Binding the edge of a β-sheet means satisfying backbone hydrogen bonds while also suiting the side chains on both faces. On this target, the eukaryotic U6 snRNA-associated Sm-like protein LSm6, those side chains mix aromatic and aliphatic groups with charges of both signs.

Target sequence: MENGASDAKDPSGFLSEIIGAPVTVKLNSGVVYKGELQSVDGYMNIALEQTKEYVNGKLHRTYGDAFVRGNNVMYISADS

Starting minibinder, 91 residues: SREKQLELLKKLLEKYPDNYIIKAELPPENAGKGASEDARVNLYIEFGGVLIPVPAKGITRRDVRELFKKAMKSDDPVKEVIKFLEDVFSR

The predicted pose of the binder on its target:
């Protein structure tokens, strides 16, 4: 088992722990998605369900399932 | 036309393979069905803030979720999306 301590800082490990949980995804454009995290990979490609889109802090549109290519993503956080 | 819309979507996916967002919307007539995989959805692909509809009939939530699974497993997600579009436009 090599260097398990460095694995504790791996962002993909955190994201795997929150699969199935409500998350907020902020895009580089400033648009925000809130939904349940269905999957995420090491390139920050994200699949969401029950997705709500917010523009300027206001609910703009509700979608169901969404797939976001990772290059669009500024950050993702768990809503707890 | 549907043929021109399919070609537009394919060209945009090839030009912007790292920047698209796929969004499936439950129409109001299906809102009371909950999260059923048989529910029909309106599908859109966004490129740089521009929302492009996918005007294929009969797209279900199951179809979209299977696309997402294939795209996540693929070395080239754009090819999986293009294959999906060709399939749903041919239905």
């Amino acid at each position: 088992m090599e260097n398990g301590a460095s694995d504790a800082k791996d962002p993909s490990g955190f994201l795997s722990e929150i699969i199935g949980a409500p998350v907020t995804v902020k895009l580089n454009s400033g648009v925000v998605y809130k939904g349940e995290l269905q999957s995420v990979d090491g390139y920050m490609n994200i699949a969401l369900e029950q997705t709500k889109e917010y523009v300027n802090g206001k609910l703009h549109r509700t979608y169901g399932d969404a797939f976001v290519r990772g290059n669009n993503v500024m950050y993702i956080s768990a809503d707890s | 036309s549907r043929e021109k819309q399919l070609e537009l979507l394919k060209k945009l996916l090839e030009k912007y393979p790292d920047n698209y967002i796929i969004k499936a919307e439950l129409p109001p007539e299906n809102a009371g069905k909950g999260a059923s995989e048989d529910a029909r959805v309106n599908l859109y692909i966004e490129f740089g803030g521009v929302l492009i509809p996918v005007p294929a009939k009969g797209i279900t939530r199951r179809d979209v979720r299977e696309l997402f699974k294939k795209a996540m497993k693929s070395d080239d997600p754009v090819k999986e999306v293009i294959k999906f579009l060709e399939d749903v436009f041919s239905r």

All structures and binding effects here are computed predictions, not measurements. In the starting model, the binder's first strand pairs with the target's edge around G64 to R69, and its third helix lies across target D65 and F67. Each step mutates the baseline, the best design so far, and mutated positions always belong to the binder.

## Step 1: positions 14 and 20

The mutations are E to L at position 14 and Y to F at position 20. E14, in the first helix, has no lasting target contact, while loop residue Y20 rests against target F67 and R69 and hydrogen-bonds to R69 and N72 through its backbone. Set against the start, the variant is a much stronger predicted binder and becomes the baseline. F20 keeps all but the N72 bond, and binder P77 now meets target R69. Dropping the hydroxyl may improve packing, but neither mutation is tested alone.

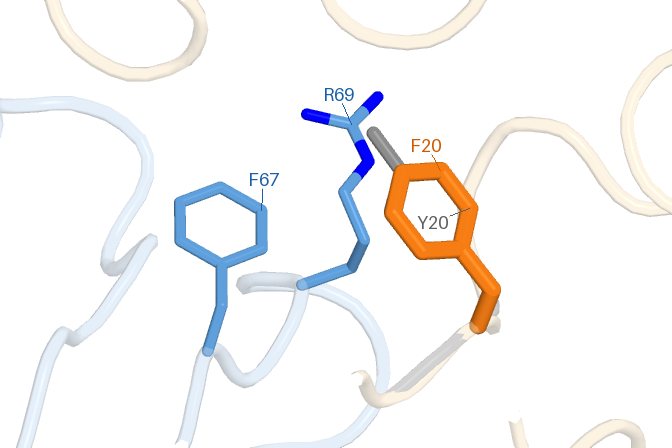
Y to F at position 20 beside target F67 and R69, with the old side chain gray, the new one orange and target residues blue. These views use one predicted model apiece and draw its polar contacts as dashes; some don't hold up in repeat predictions, and the text doesn't count them.

## Step 2: positions 18 and 20

D to L at position 18 accompanies F to N at position 20. D18 forms a salt bridge with target R69, and F20 lies against R69 and F67. The pair is predicted to be highly detrimental to binding and is dropped. No reliable pose emerges, plausibly because target R69 loses both its charge partner and the neighbouring ring.

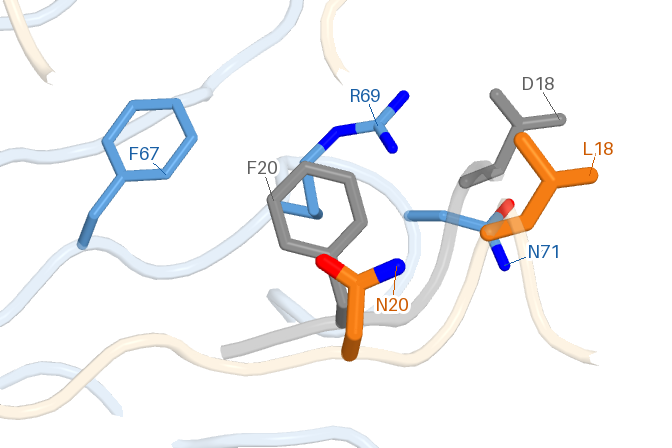
F to N at position 20 and D to L at position 18, with target F67, R69 and N71.

## Step 3: positions 21 and 61

This step combines I to V at position 21 with R to N at position 61. Strand residue I21 touches target V68 and N72, and binder R61, in the third helix, pairs with target D65. Predicted affinity moves sharply downward, so the baseline stays. V21 reaches only target V68, N61 makes no lasting contact, and binder N19 loses its backbone bond to target N72. Lost packing and lost charge pairing may both contribute.

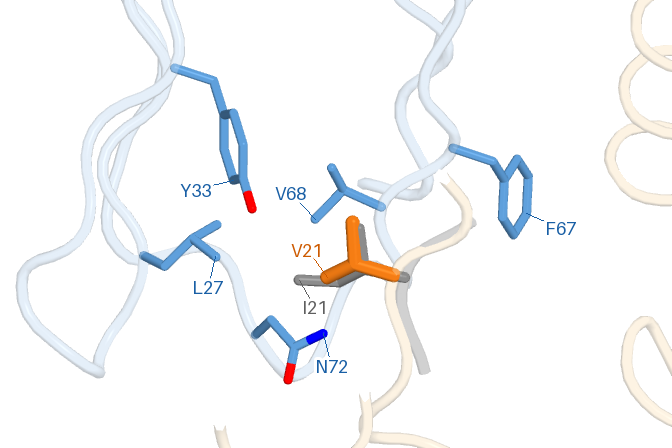
I to V at position 21, with target L27, Y33, F67, V68 and N72.

## Step 4: position 21

I to V at position 21 now comes alone, shortening the side chain that touches target V68 and N72. The binder is expected to bind more loosely, and isoleucine stays. Position 21 and binder N19 again lose their hold on target N72, suggesting that isoleucine's extra carbon fills useful space. The milder loss implies that replacing binder R61 also hurts in step 3.

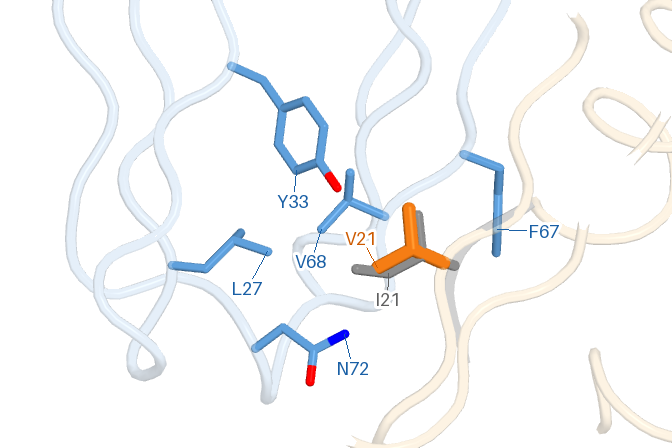
I to V at position 21, among target residues including V68 and N72.

## Step 5: positions 61, 68 and 77

The mutations are R to E at position 61, F to D at position 68 and P to T at position 77. Binder R61 pairs with target D65, F68 in the same helix covers target D65, A66 and F67, and fourth-helix P77 touches target R69. Computationally, the variant binds very unfavorably compared with the baseline and is discarded. It cannot be placed with confidence. The new acids probably repel target D65 while removing nonpolar cover, though individual effects are unresolved.

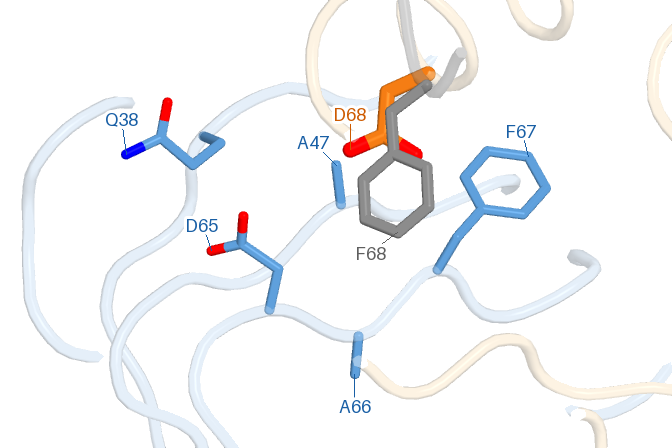
F to D at position 68, with target Q38, A47, D65, A66 and F67.

## Step 6: positions 17 and 25

P to Y at position 17 joins E to W at position 25. The backbone of loop residue P17 bonds to target R69, while strand residue E25 pairs with target R61 and touches Y63. This makes for an essentially unchanged binder in the prediction, and the baseline stays. Y17 keeps the backbone bond and W25 the Y63 contact. Salt bridges to target R61 and R69 disappear, perhaps offset by new bonds from the loop backbone to target N71 and N72.

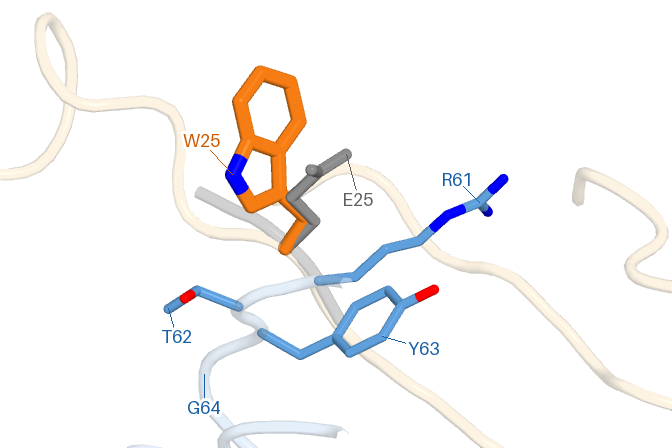
E to W at position 25, with target R61, T62, Y63 and G64.

## Step 7: positions 65 and 72

The third helix receives R to Y at position 65 and M to S at position 72. R65 forms salt bridges with target E49 and D65, and M72 nestles among target S39, D41, N45, I46 and F67. The variant is a far weaker predicted binder than the baseline and is set aside. There is no dependable pose to inspect, but tyrosine lacks arginine's charge and serine lacks methionine's reach, so either could be responsible.

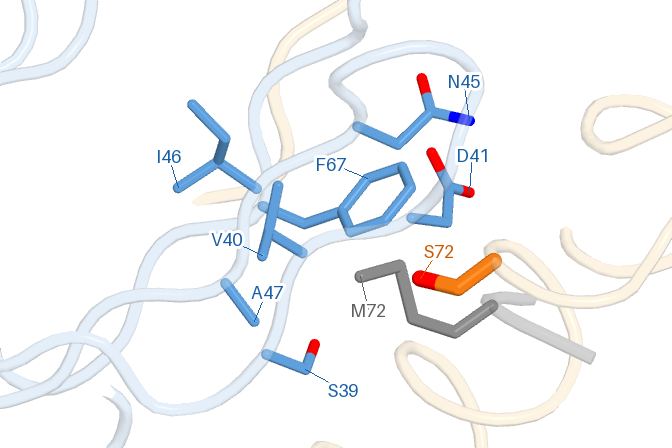
M to S at position 72, with target residues including S39, D41, N45, I46 and F67.

## Step 8: positions 21, 22 and 72

Here I to M at position 21 comes with I to F at position 22 and M to N at position 72. I21 touches target V68 and N72, I22 meets target F67 through backbone and side chain, and M72 fills the adjoining pocket. The combination is predicted to be strongly detrimental and is not kept. F22 preserves its contacts, but M21 retains only target V68, and the new asparagine touches only target N45. The binder loop also loses contacts. An underfilled pocket is one plausible cause among several.

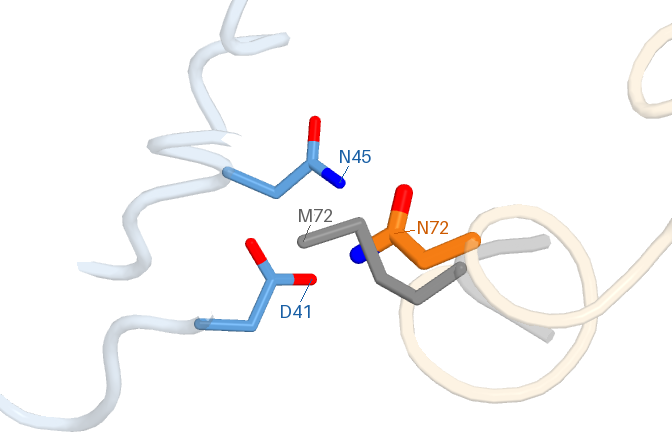
M to N at position 72 near target D41 and N45, with the old binder laid onto the new pose.

## Step 9: position 23

K to T at position 23 replaces a strand residue that lies along target Y33 and Y63, hydrogen-bonds to Y33 and pairs with E53. Modelled affinity falls steeply, so lysine stays. T23 touches only target Y63, and binder Y44 loses its bond to target R61. Lysine probably suits this spot because its long hydrocarbon stem lines the rings while delivering a positive charge to the acid.

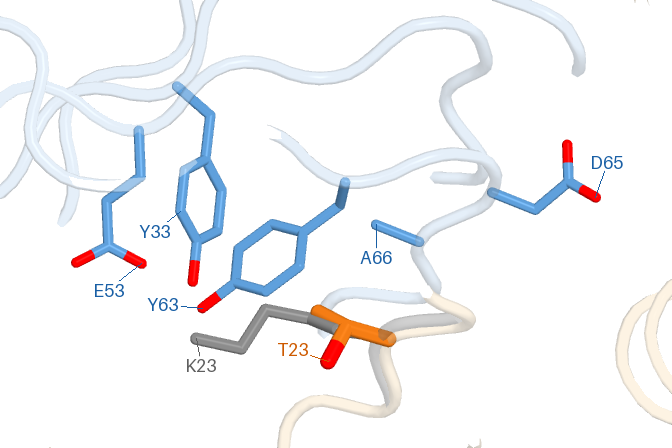
K to T at position 23, with target residues including Y33, E53 and Y63.

## Step 10: positions 22, 25 and 71

The mutations are I to V at position 22, E to D at position 25 and A to Y at position 71. I22 and third-helix A71 both touch target F67, while E25 contacts target R61 and Y63. The binder is expected to bind much more loosely, and the baseline stands. Its pose is uncertain. Tyrosine may crowd target F67 where alanine fits, although the shorter acid could also matter.

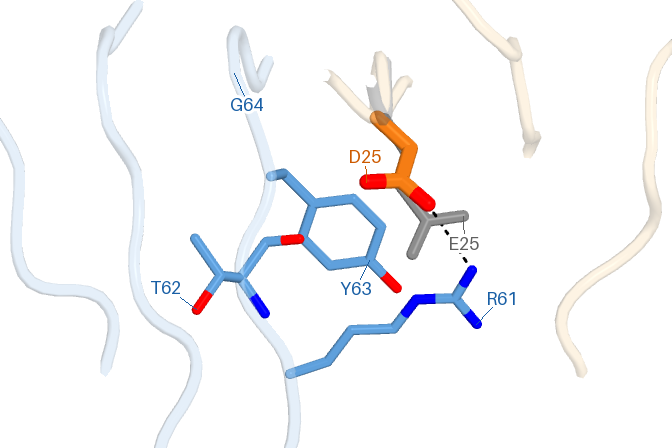
E to D at position 25, with target R61, T62, Y63 and G64.

## Step 11: position 68

F to I at position 68 exchanges the ring over target D65, A66 and F67 for a branched aliphatic group. Computationally, this variant binds favorably compared with the baseline and replaces it. I68 keeps those contacts and adds target A47, while binder R65 settles against target D65. The smaller side chain may let the helix fit the sheet more closely.

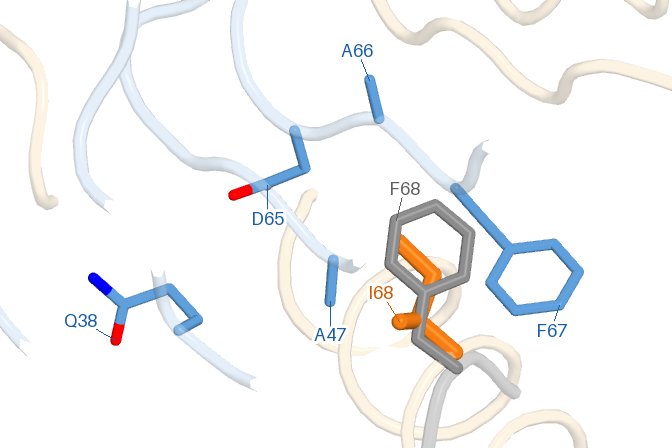
F to I at position 68, with target Q38, A47, D65, A66 and F67.

## Step 12: positions 8, 15 and 18

This step makes L to F at position 8, K to A at position 15 and D to N at position 18. L8 and K15, in the first helix, have no persistent target contact, while D18 pairs with target R69 and touches N71. Together they make for a better predicted binder, and all are carried forward. F8 and A15 remain off the interface, and N18 trades the salt bridge for a hydrogen bond while still touching N71. These contacts do not explain the gain.

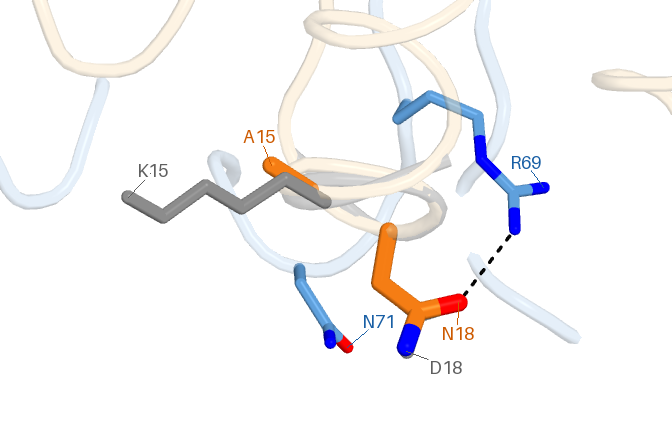
D to N at position 18 and K to A at position 15, with target R69 and N71.

## Step 13: position 21

I to S at position 21 puts a small polar group where isoleucine meets target V68 and N72. The variant is modelled as a much weaker binder than the baseline and is dropped. S21 touches only target V68, and binder N19 loses its bond to target N72. As with valine, the likely problem is too little nonpolar bulk.

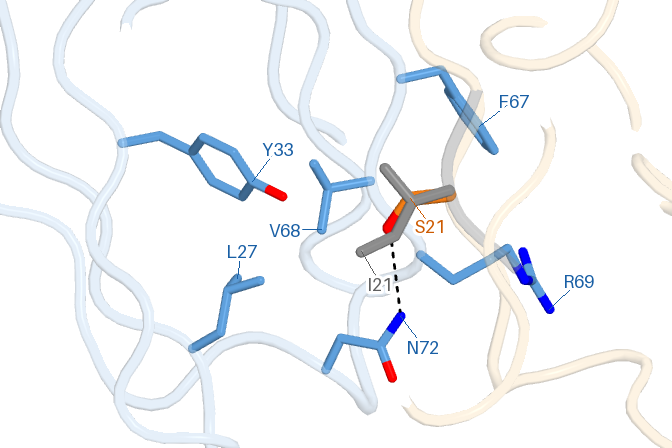
I to S at position 21, with target residues including L27, Y33, V68 and N72.

## Step 14: position 72

M to W at position 72 enlarges the residue now surrounded by target S39, V40, D41, N45, I46, A47 and F67. The mutation is predicted to be severely detrimental, so methionine stays. W72 reaches only target S39, V40 and D41. The rigid indole apparently cannot enter a space that flexible methionine follows.

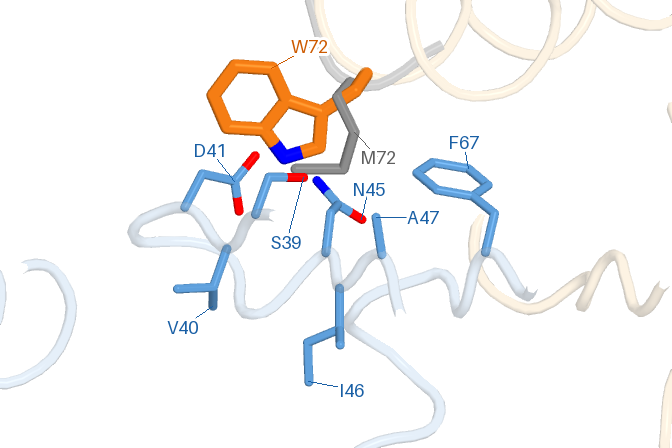
M to W at position 72, with target S39 to D41, N45 to A47 and F67.

## Step 15: positions 18, 19 and 22

The mutations are N to L at position 18, N to E at position 19 and I to V at position 22. N18 contacts target R69 and N71, the N19 backbone bonds to target N72, and I22 meets target F67. Predicted affinity hardly moves, and the baseline is retained. L18 loses the R69 bond, E19 adds one to N71, and V22 keeps its contacts. The polar changes may cancel, and valine appears tolerable here.

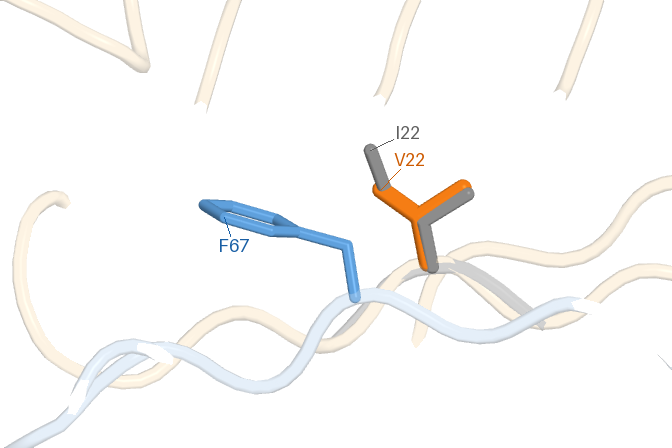
I to V at position 22 beside target F67.

## Step 16: positions 17 and 68

P to G at position 17 is paired with I to F at position 68. The P17 backbone bonds to target R69, and I68 covers target A47, D65, A66 and F67. The binder is expected to bind far more loosely, and neither mutation is kept. G17 retains its bond, but F68 misses target A47 and binder I22 no longer packs against target F67. Restoring the ring probably undoes step 11, and glycine may add a cost by loosening the loop.

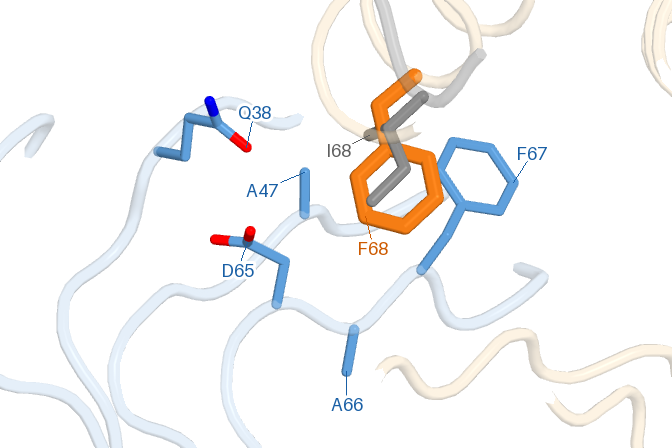
I to F at position 68, with target Q38, A47, D65, A66 and F67.

## Step 17: positions 20, 24 and 61

F to E at position 20 comes with A to N at position 24 and R to H at position 61. F20 lies against target F67 and R69, the A24 backbone pairs with target G64 and D65, and binder R61 bridges target E49 and D65. In the computation, the variant compares very unfavorably with the baseline, which stays. E20 gains a salt bridge to R69 but leaves F67, N24 adds hydrogen bonds, and H61 only hydrogen-bonds to D65. The new polar contacts seemingly cannot repay the lost ring packing and arginine charge.

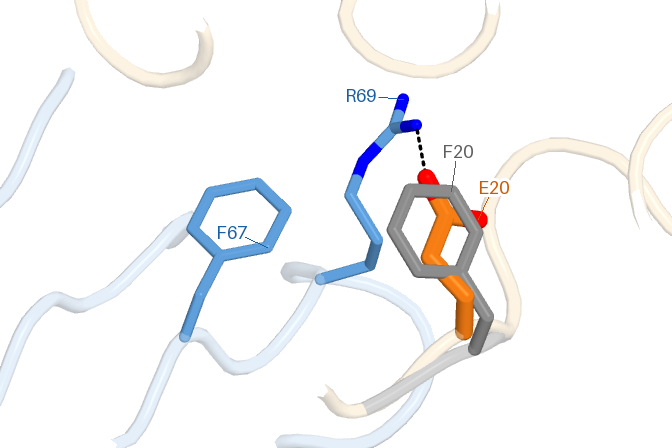
F to E at position 20, with target F67 and R69.

## Step 18: position 24

A to T at position 24 adds a branched side chain where the strand backbone pairs with target G64 and D65. This makes for a binder with about the same predicted affinity, and alanine stays. T24 keeps the pairing and adds a bond to the D65 backbone, while binder I68 loses contact with target A47 and D65. Gain and loss may balance.

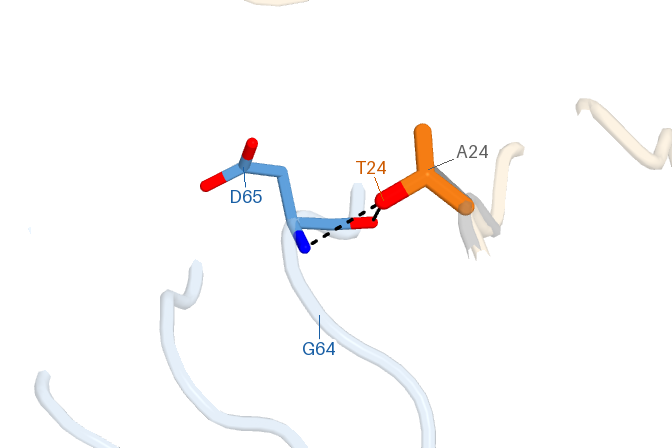
A to T at position 24, with target G64 and D65.

## The final design and the target's preferences

The best design overall comes from step 12: SREKQLEFLKKLLLAYPNNFIIKAELPPENAGKGASEDARVNLYIEFGGVLIPVPAKGITRRDVRELIKKAMKSDDPVKEVIKFLEDVFSR

It carries F8, L14, A15, N18, F20 and I68, and is predicted to bind far better than the start, with a confidently modelled interface.

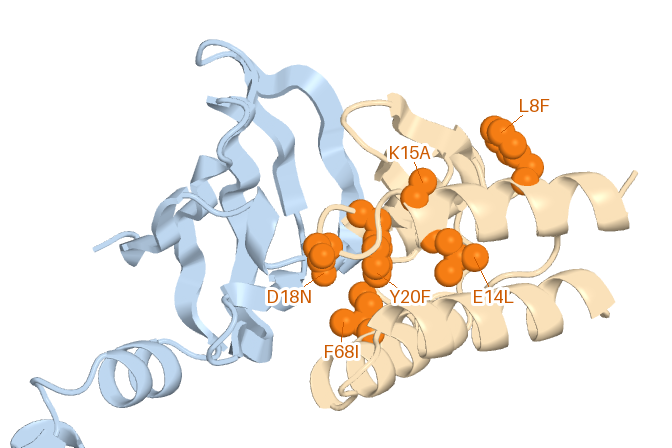
The final complex, with the target pale blue, the binder pale orange and side chains that differ from the start as orange spheres.

The predictions favor a binder whose backbone at positions 20, 22 and 24 pairs with the target's sheet edge. On one face, they favor isoleucine at position 21 against target V68 and N72, and a long, positive lysine at position 23 for target Y33, Y63 and E53. On the other, they favor nonpolar cover around target F67, supplied by binder F20, I22, I68, a small A71 and a flexible M72. Binder arginines at positions 61 and 65 complement target E49 and D65, although the evidence for these, and for positions 20 and 71, comes from combined mutations.

Binder positions 17 to 19, 22, 24 and 25 accept some substitutions with little predicted change. The predictions disfavor shortening position 21 or 23, placing a bulky ring at position 72, and combinations that make position 20, 68 or 72 polar or remove the arginines. Extra hydrogen bonds do not appear to substitute for a close nonpolar fit.